# Fitting a helical minibinder to an arginine-rich surface

Arginine poses a double problem for a binder. Its charged tip needs water or a polar partner, while its carbon stem and flat faces can pack against nonpolar groups. The site considered here, on a winged helix-turn-helix domain-containing protein from an unclassified Streptomyces, mixes many arginines with small hydrophobic patches.

Target sequence: MAERAESAAPPESLTDPVQVDHGARTVHVAGRQLELPKLEFDLLAYFISRPLHVHARHQLIAALWPESAGSERTVDVHVARLRRRLGPQYRKVIATVVGVGYKYVPALAG

Starting binder, 80 residues: DEEEEEDEAIELILELLERLSPRQLRRILRAARRMIERLERMKRRAKKEGNEEARKIIERVLDYVEAIKNNIRDLLAERQ

The predicted pose of the binder on its target:
Amino acid sequence: MAERAESAAPPESLTDPVQVDHGARTVHVAGRQLELPKLEFDLLAYFISRPLHVHARHQLIAALWPESAGSERTVDVHVARLRRRLGPQYRKVIATVVGVGYKYVPALAG
Amino acid sequence: DEEEEEDEAIELILELLERLSPRQLRRILRAARRMIERLERMKRRAKKEGNEEARKIIERVLDYVEAIKNNIRDLLAERQ
Repeated sequence: MAERAESAAPPESLTDPVQVDHGARTVHVAGRQLELPKLEFDLLAYFISRPLHVHARHQLIAALWPESAGSERTVDVHVARLRRRLGPQYRKVIATVVGVGYKYVPALAG
Repeated sequence: DEEEEEDEAIELILELLERLSPRQLRRILRAARRMIERLERMKRRAKKEGNEEARKIIERVLDYVEAIKNNIRDLLAERQ
């Protein structure tokens, strides 16, 4: 079994538990592949590409739901779905910023 | 704090919906559509009466019901 300790890291930080391959549209959490529906994948990819950046709900709508008449509550529901897919150990990496929106905080894994 | 309580409520609702059958989900979807229609009428009435507080509350409830409705449609699509 090759290179467990040395596997090539995606472009995200080597200490980041979440790794996204945009070309293959695959997600790994702590090395385990996670299957996500299209919208949850797009949402996670958006977050991980700008770690620690706070995304307002309206910004997420504009980027990810351009054809939807959805409200900011649509964002809340999909964030909740993403958090459930990440599981209890990793759900905290998508952090609520009260009154503003959401951000990706990889250090909160665990 | 209130936002965290809303997050918890949304997650509970999603957990309950994921346990329901497609038949149950379709029944809830139909009920949600009827509720949206009623809430729209209530919103128009509140607007005509100048009751801005009621209108804003109704609008927020509408936003939640629509988001849950869309989630049910997604769940049905995922299950085939």

All structures and binding outcomes here are computed predictions, not laboratory measurements. The starting design has no reliable predicted placement on the target. Each step mutates the best design so far and is compared with it.

## The binder's first and third helices

Step 1 makes E3H/L14Q in the binder's first helix, and the design ranks about the same. His3 lies against target Val98, and Gln14 against target Arg81 and Arg84. These contacts bring no clear advantage, so neither mutation is kept.

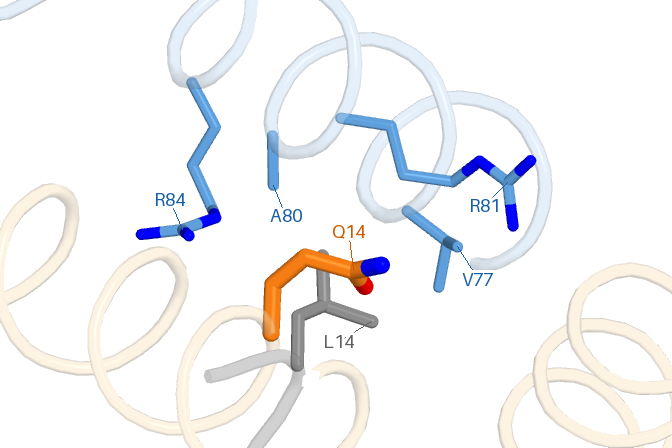
L14Q near target Val77, Ala80, Arg81 and Arg84, with the old side chain gray, the new one orange and target residues blue. Throughout, dashed lines are the polar contacts of just the one model drawn; the discussion ignores those that don't recur across predictions.

Step 2, L14F/E18W/D63P, ranks lower and is discarded. The binder still has no dependable placement, leaving no contacts to interpret. Proline at position 63 could disturb the third helix, but its effect cannot be separated from those of the two aromatics in the first.

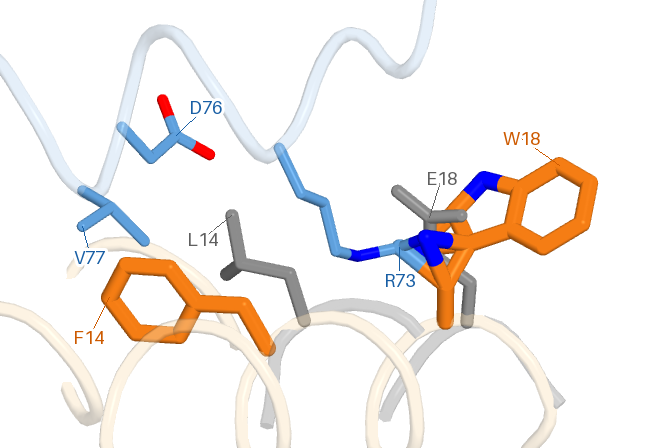
L14F/E18W with target Arg73, Asp76 and Val77, the old binder overlaid on the new pose.

Step 3 tries D63Q alone, which is predicted to be helpful and is kept. The binder now settles into a defined position, with Gln63 resting against target Ser71 and Arg73. Glutamine's extra reach may help, and it generally suits a helix better than aspartate does.

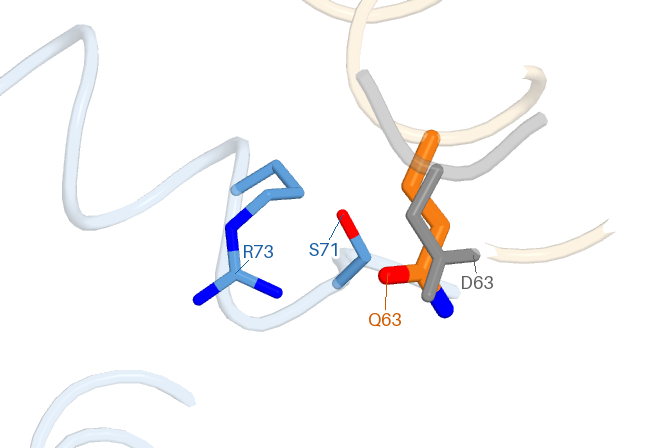
D63Q beside target Ser71 and Arg73.

In step 4, E3V/N71Q/D74W comes out far behind in the prediction and is dropped. Binder Glu3 had touched target Thr96 and Val98 and hydrogen-bonded to the Gly99 backbone. In the third helix, Asn71 and Asp74 had held target Arg81 through a hydrogen bond and a salt bridge. Disturbing these polar anchors together may be why the model can no longer place the binder reliably.

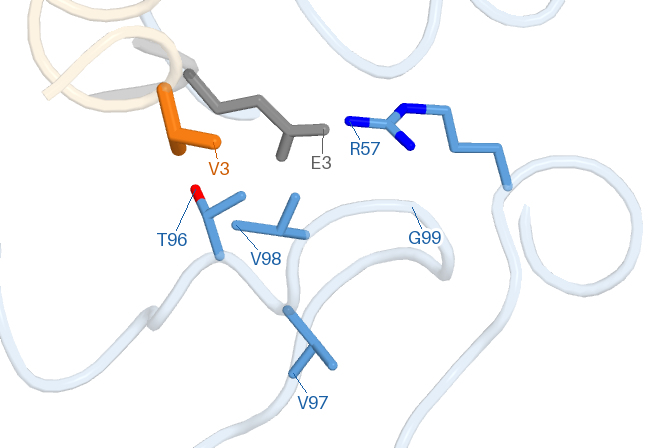
E3V near target Arg57, Thr96, Val98 and Gly99.

Step 5, Y64R in the third helix, makes the design far less likely to bind, by the model. Binder Tyr64 had lain against target Arg73, and with arginine there the placement becomes uncertain. An aromatic ring is a good neighbor for arginine, whereas another positive charge probably repels it. Tyrosine stays.

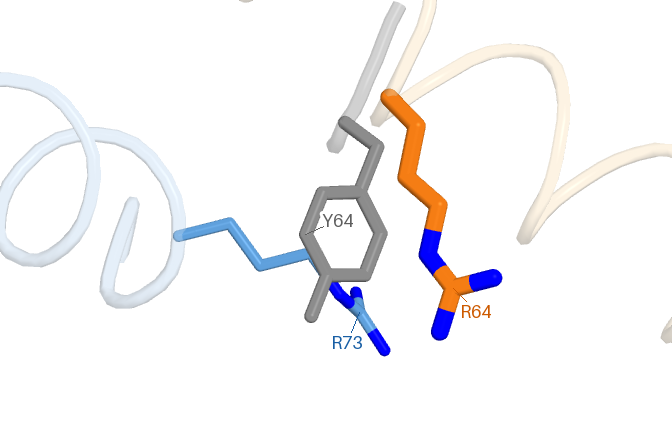
Y64R next to target Arg73.

## Around target Ala80 and its flanking arginines

With E11Q/L14I in step 6, the ranking is essentially unchanged. Neutral Gln11 gives up the salt bridge that binder Glu11 made with target Arg91 and only brushes the surface. Ile14 retains target Ala80 but loses leucine's contacts with Arg81 and Arg84. The contacts do not explain why these losses cost so little, and the pair is not adopted.

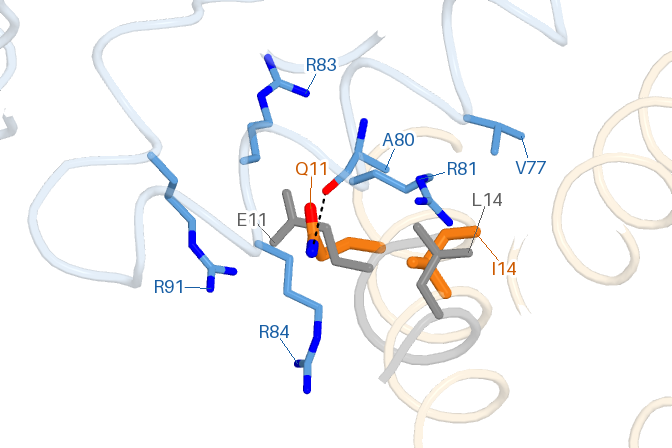
E11Q/L14I among target Ala80, Arg83, Arg84 and Arg91.

Step 7, D7E/E11D, yields a far better predicted binder and is carried forward. The longer Glu7 preserves the salt bridge to target Arg83 and the hydrogen bond to Thr96, and now also packs against that threonine. The shorter Asp11 leaves target Ala80 and Arg83 but pairs with Arg84 as well as Arg91. Charge is unchanged, which suggests that better placement of the carboxylates is responsible, though either mutation could dominate.

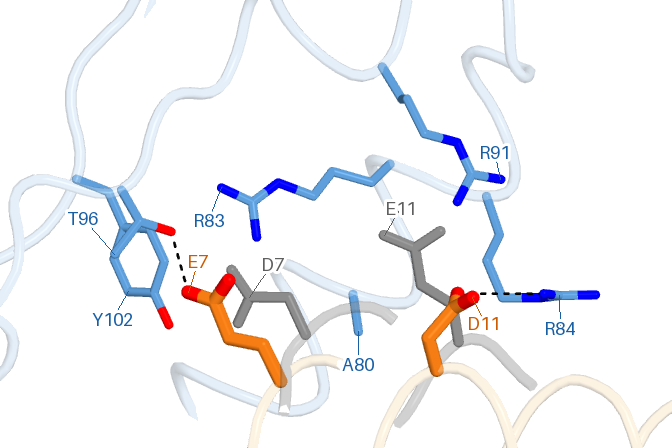
D7E/E11D with target Arg83, Arg84, Arg91 and Thr96.

Step 8 combines D1S/L14V/D74H, ranks higher and becomes the best design so far. At the binder's tip, Ser1 grazes target Val98 as aspartate did, while Val14 retains leucine's target neighbors, Ala80, Arg81 and Arg84. His74 trades a salt bridge with target Arg81 for packing against Leu39 and His78. Binder Ile10 also reaches target Asp76, although Asp11 loses its Arg84 bridge. No single mutation can be credited.

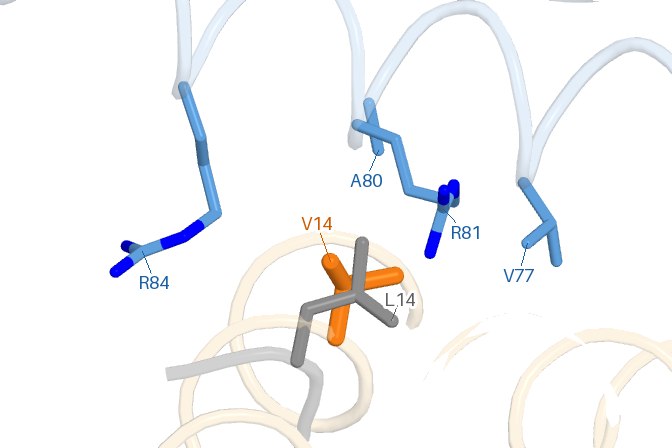
L14V facing target Val77, Ala80, Arg81 and Arg84.

## Contacts with target Arg73 and Arg84

For step 9, E15I/Q63V is predicted to be very harmful and is set aside. Binder Glu15 had rested on target Arg84, while Gln63 touched Ser71 and hydrogen-bonded to Arg73. No reliable pose remains. Both replacements are nonpolar and branch close to the backbone, plausibly a poor match for these polar partners.

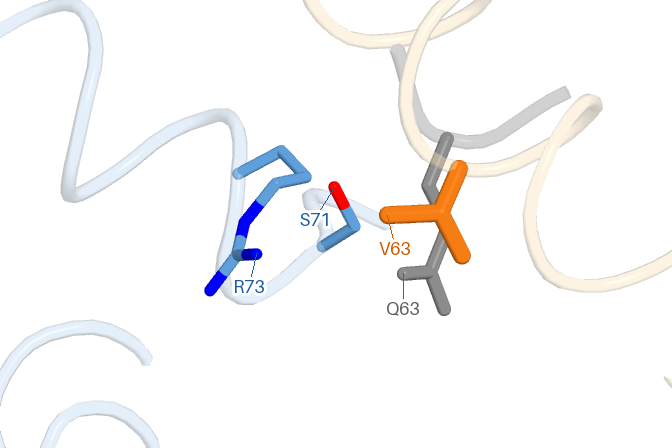
Q63V beside target Ser71 and Arg73.

Step 10 tries Y64R on the current background, giving a poorer predicted binder. This time the complex holds together, with binder Arg64 against target Arg73, and binder Gln63 loses its hydrogen bond to that same residue. The closeness of the two positive charges supports repulsion as the explanation. Tyr64 is retained.

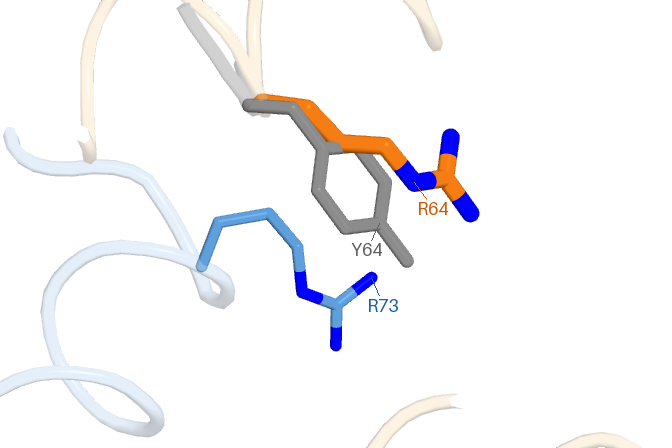
Y64R alongside target Arg73.

Step 11 introduces E18D/E78K, which ranks much lower and is not kept. In the first helix, Asp18 still bridges to target Arg84 and adds Arg81. At the end of the third, Lys78 makes no lasting contact, whereas Glu78 had touched target Pro37 and paired with Arg81 and Arg85. Charge reversal is the likelier cause, even though it removes an acid from the vicinity of target Glu40.

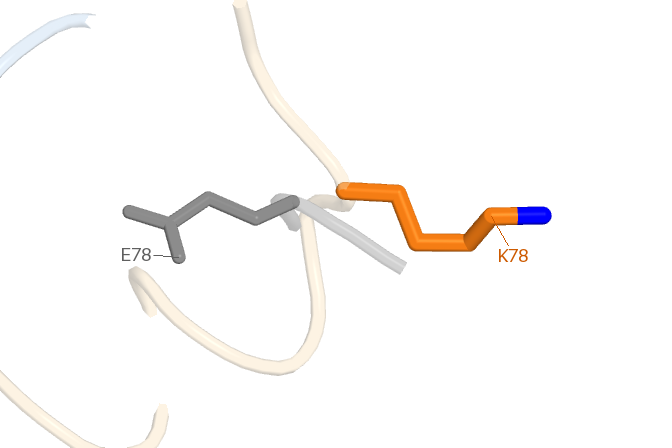
E78K, with the old binder overlaid on the new pose and no target residue close enough to draw.

## The binder's middle helix

K43R, in step 12, is predicted to be harmless but offers no gain. Neither side chain maintains contact with the target, and the positive charge is conserved, so little change would be expected. Lys43 remains.

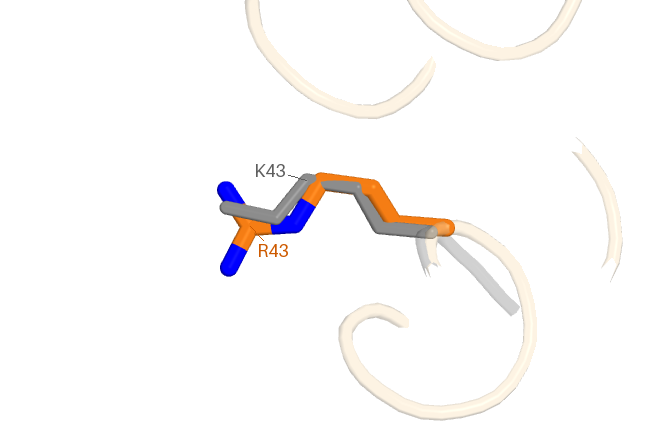
K43R, with no target residue near enough to show.

## Around target Val77, His78 and Arg81

Step 13, E15W/E18Y/H74Q, falls far behind in the prediction and is discarded. Binder Trp15 and Tyr18 both lie against target Arg84, as the glutamates did, but Glu18's salt bridge is gone. Gln74 moves from target Leu39 and His78 to Arg81. Aromatic packing may be a poor substitute for negative charge here, though the third mutation clouds that inference.

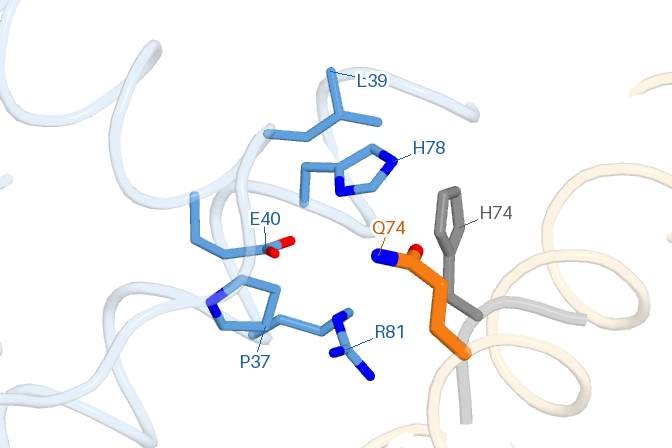
H74Q near target Leu39, His78 and Arg81.

After N71F in step 14, the design is more likely to bind, by the model, and the mutation is kept. Binder Asn71 had touched target Val77 and hydrogen-bonded to Arg81. Phenylalanine gives up that bond but spreads across Val77, His78 and Arg81, suggesting that this patch rewards a broad nonpolar surface. The first helix adjusts too: Val14 shifts from target Ala80 to Val77, and Asp11 and Glu15 pair with target Arg84 as Glu18 releases it.

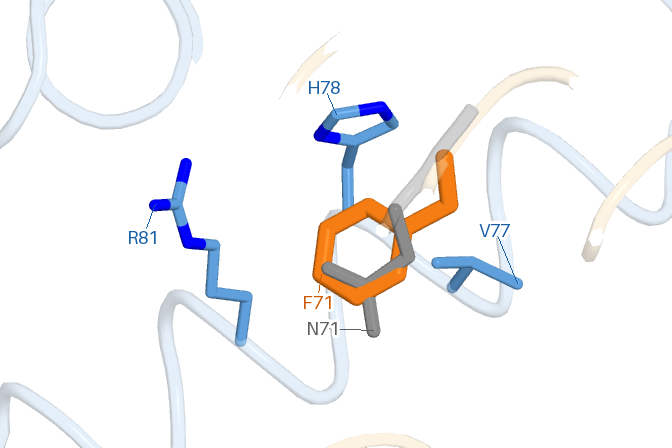
N71F against target Val77, His78 and Arg81.

Step 15, A67G in the third helix, comes out level in the prediction. Binder Ala67 had packed against target Arg73, while glycine only skims it and its neighbors. A new hydrogen bond from binder Asn70 to target Thr74 may compensate. Alanine stays.

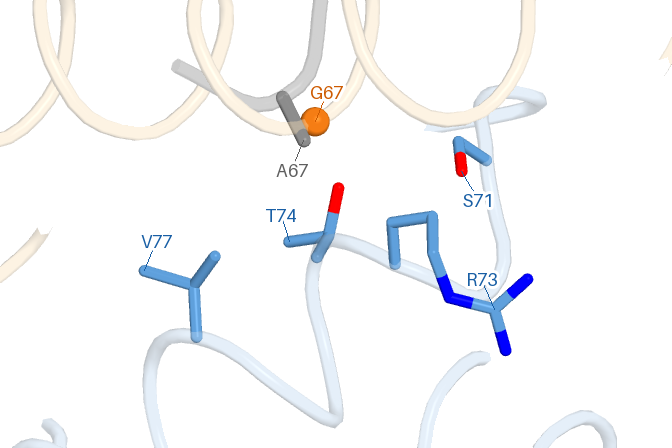
A67G near target Ser71, Arg73, Thr74 and Val77.

Step 16 reverts one position with V14L and produces a much poorer predicted binder. Valine had sat against target Val77 and Arg81. Leucine contacts Ala80, Arg81 and Arg84 instead, and binder Glu15 loses its salt bridge to Arg84. With Phe71 now nearby, the longer side chain may fit less easily. Val14 is retained, and this isolated comparison shows its value in the present background.

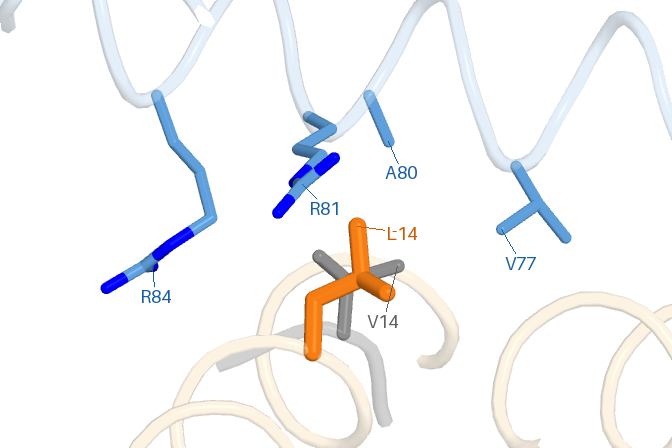
V14L among target Val77, Ala80, Arg81 and Arg84.

H74G, in step 17, ranks about the same and is not adopted. Removing the binder's histidine ring removes its contacts with target Leu39 and His78, while binder Val14 shifts from target Val77 to Arg84. The ring's packing therefore appears dispensable at this stage.

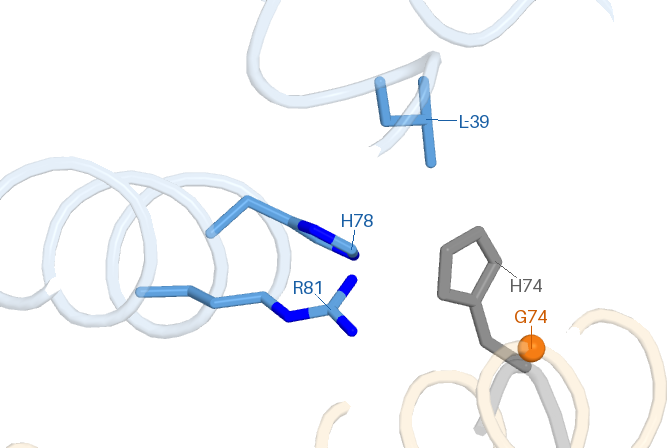
H74G near target Leu39, His78 and Arg81.

## The target loop around Ser71

In step 18, Q63D/N70H comes out ahead in the prediction and is kept. Binder Asp63 makes a backbone-mediated hydrogen bond with target Ser71, replacing glutamine's packing there and its bond to Arg73. Binder Asn70 had no persistent partner, but His70 hydrogen-bonds to the target's Ser68 backbone and lies against Ala69. That new hold on the loop may explain the gain, although it is not isolated. Aspartate was the starting residue at 63, so glutamine's earlier advantage may depend on its surroundings.

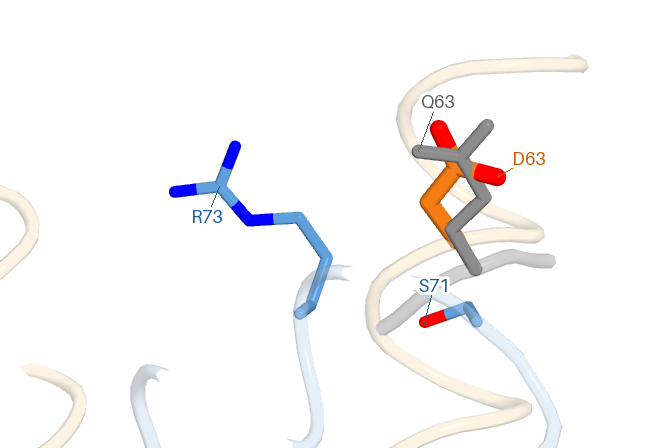
Q63D beside target Ser71 and Arg73.

## What this target asks of a binder

The best design overall carries D1S/D7E/E11D/L14V/N70H/N71F/D74H. It ranks far higher than the start, and the model is confident of its interface.

Final binder: SEEEEEEEAIDLIVELLERLSPRQLRRILRAARRMIERLERMKRRAKKEGNEEARKIIERVLDYVEAIKHFIRHLLAERQ

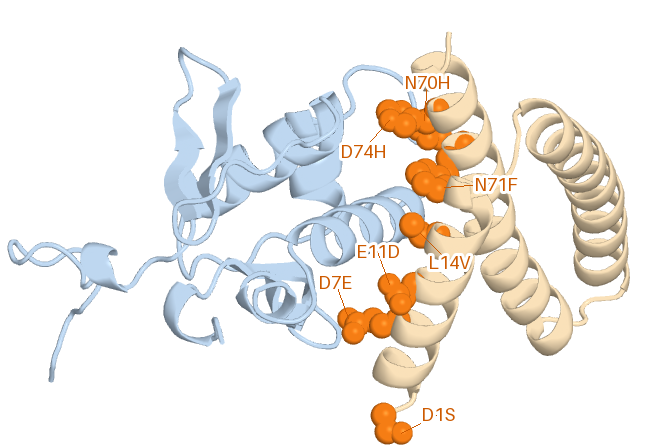
The final complex, with the target pale blue, the binder pale orange and side chains that differ from the start as orange spheres.

The predictions favor acidic side chains around a compact nonpolar center. Along the binder's first helix, Glu3 pairs with target Arg57, Glu7 with Arg83, Asp11 and Glu15 with Arg84, and Glu18 with Arg81 and Arg85. Glu78 in the third helix also engages target Arg81. Side-chain length appears to matter alongside charge, with Glu7 and Asp11 favored as a pair.

At the center, the model prefers a small valine at binder position 14 and a broad phenylalanine at 71, both against target Val77 and Arg81, with binder Ile10 alongside. Tyrosine at 64 suits target Arg73, and polar residues at 63 and 70 engage the target's Ser68 to Ser71 loop. Binder positions 67 and 74 tolerate glycine.

The predictions argue against arginine at binder position 64 and against leucine at 14 once Phe71 is present. Less directly, because the mutations came in groups, they disfavor lysine at 78 and replacing the acids at 3, 15 and 18 with hydrophobic or aromatic residues.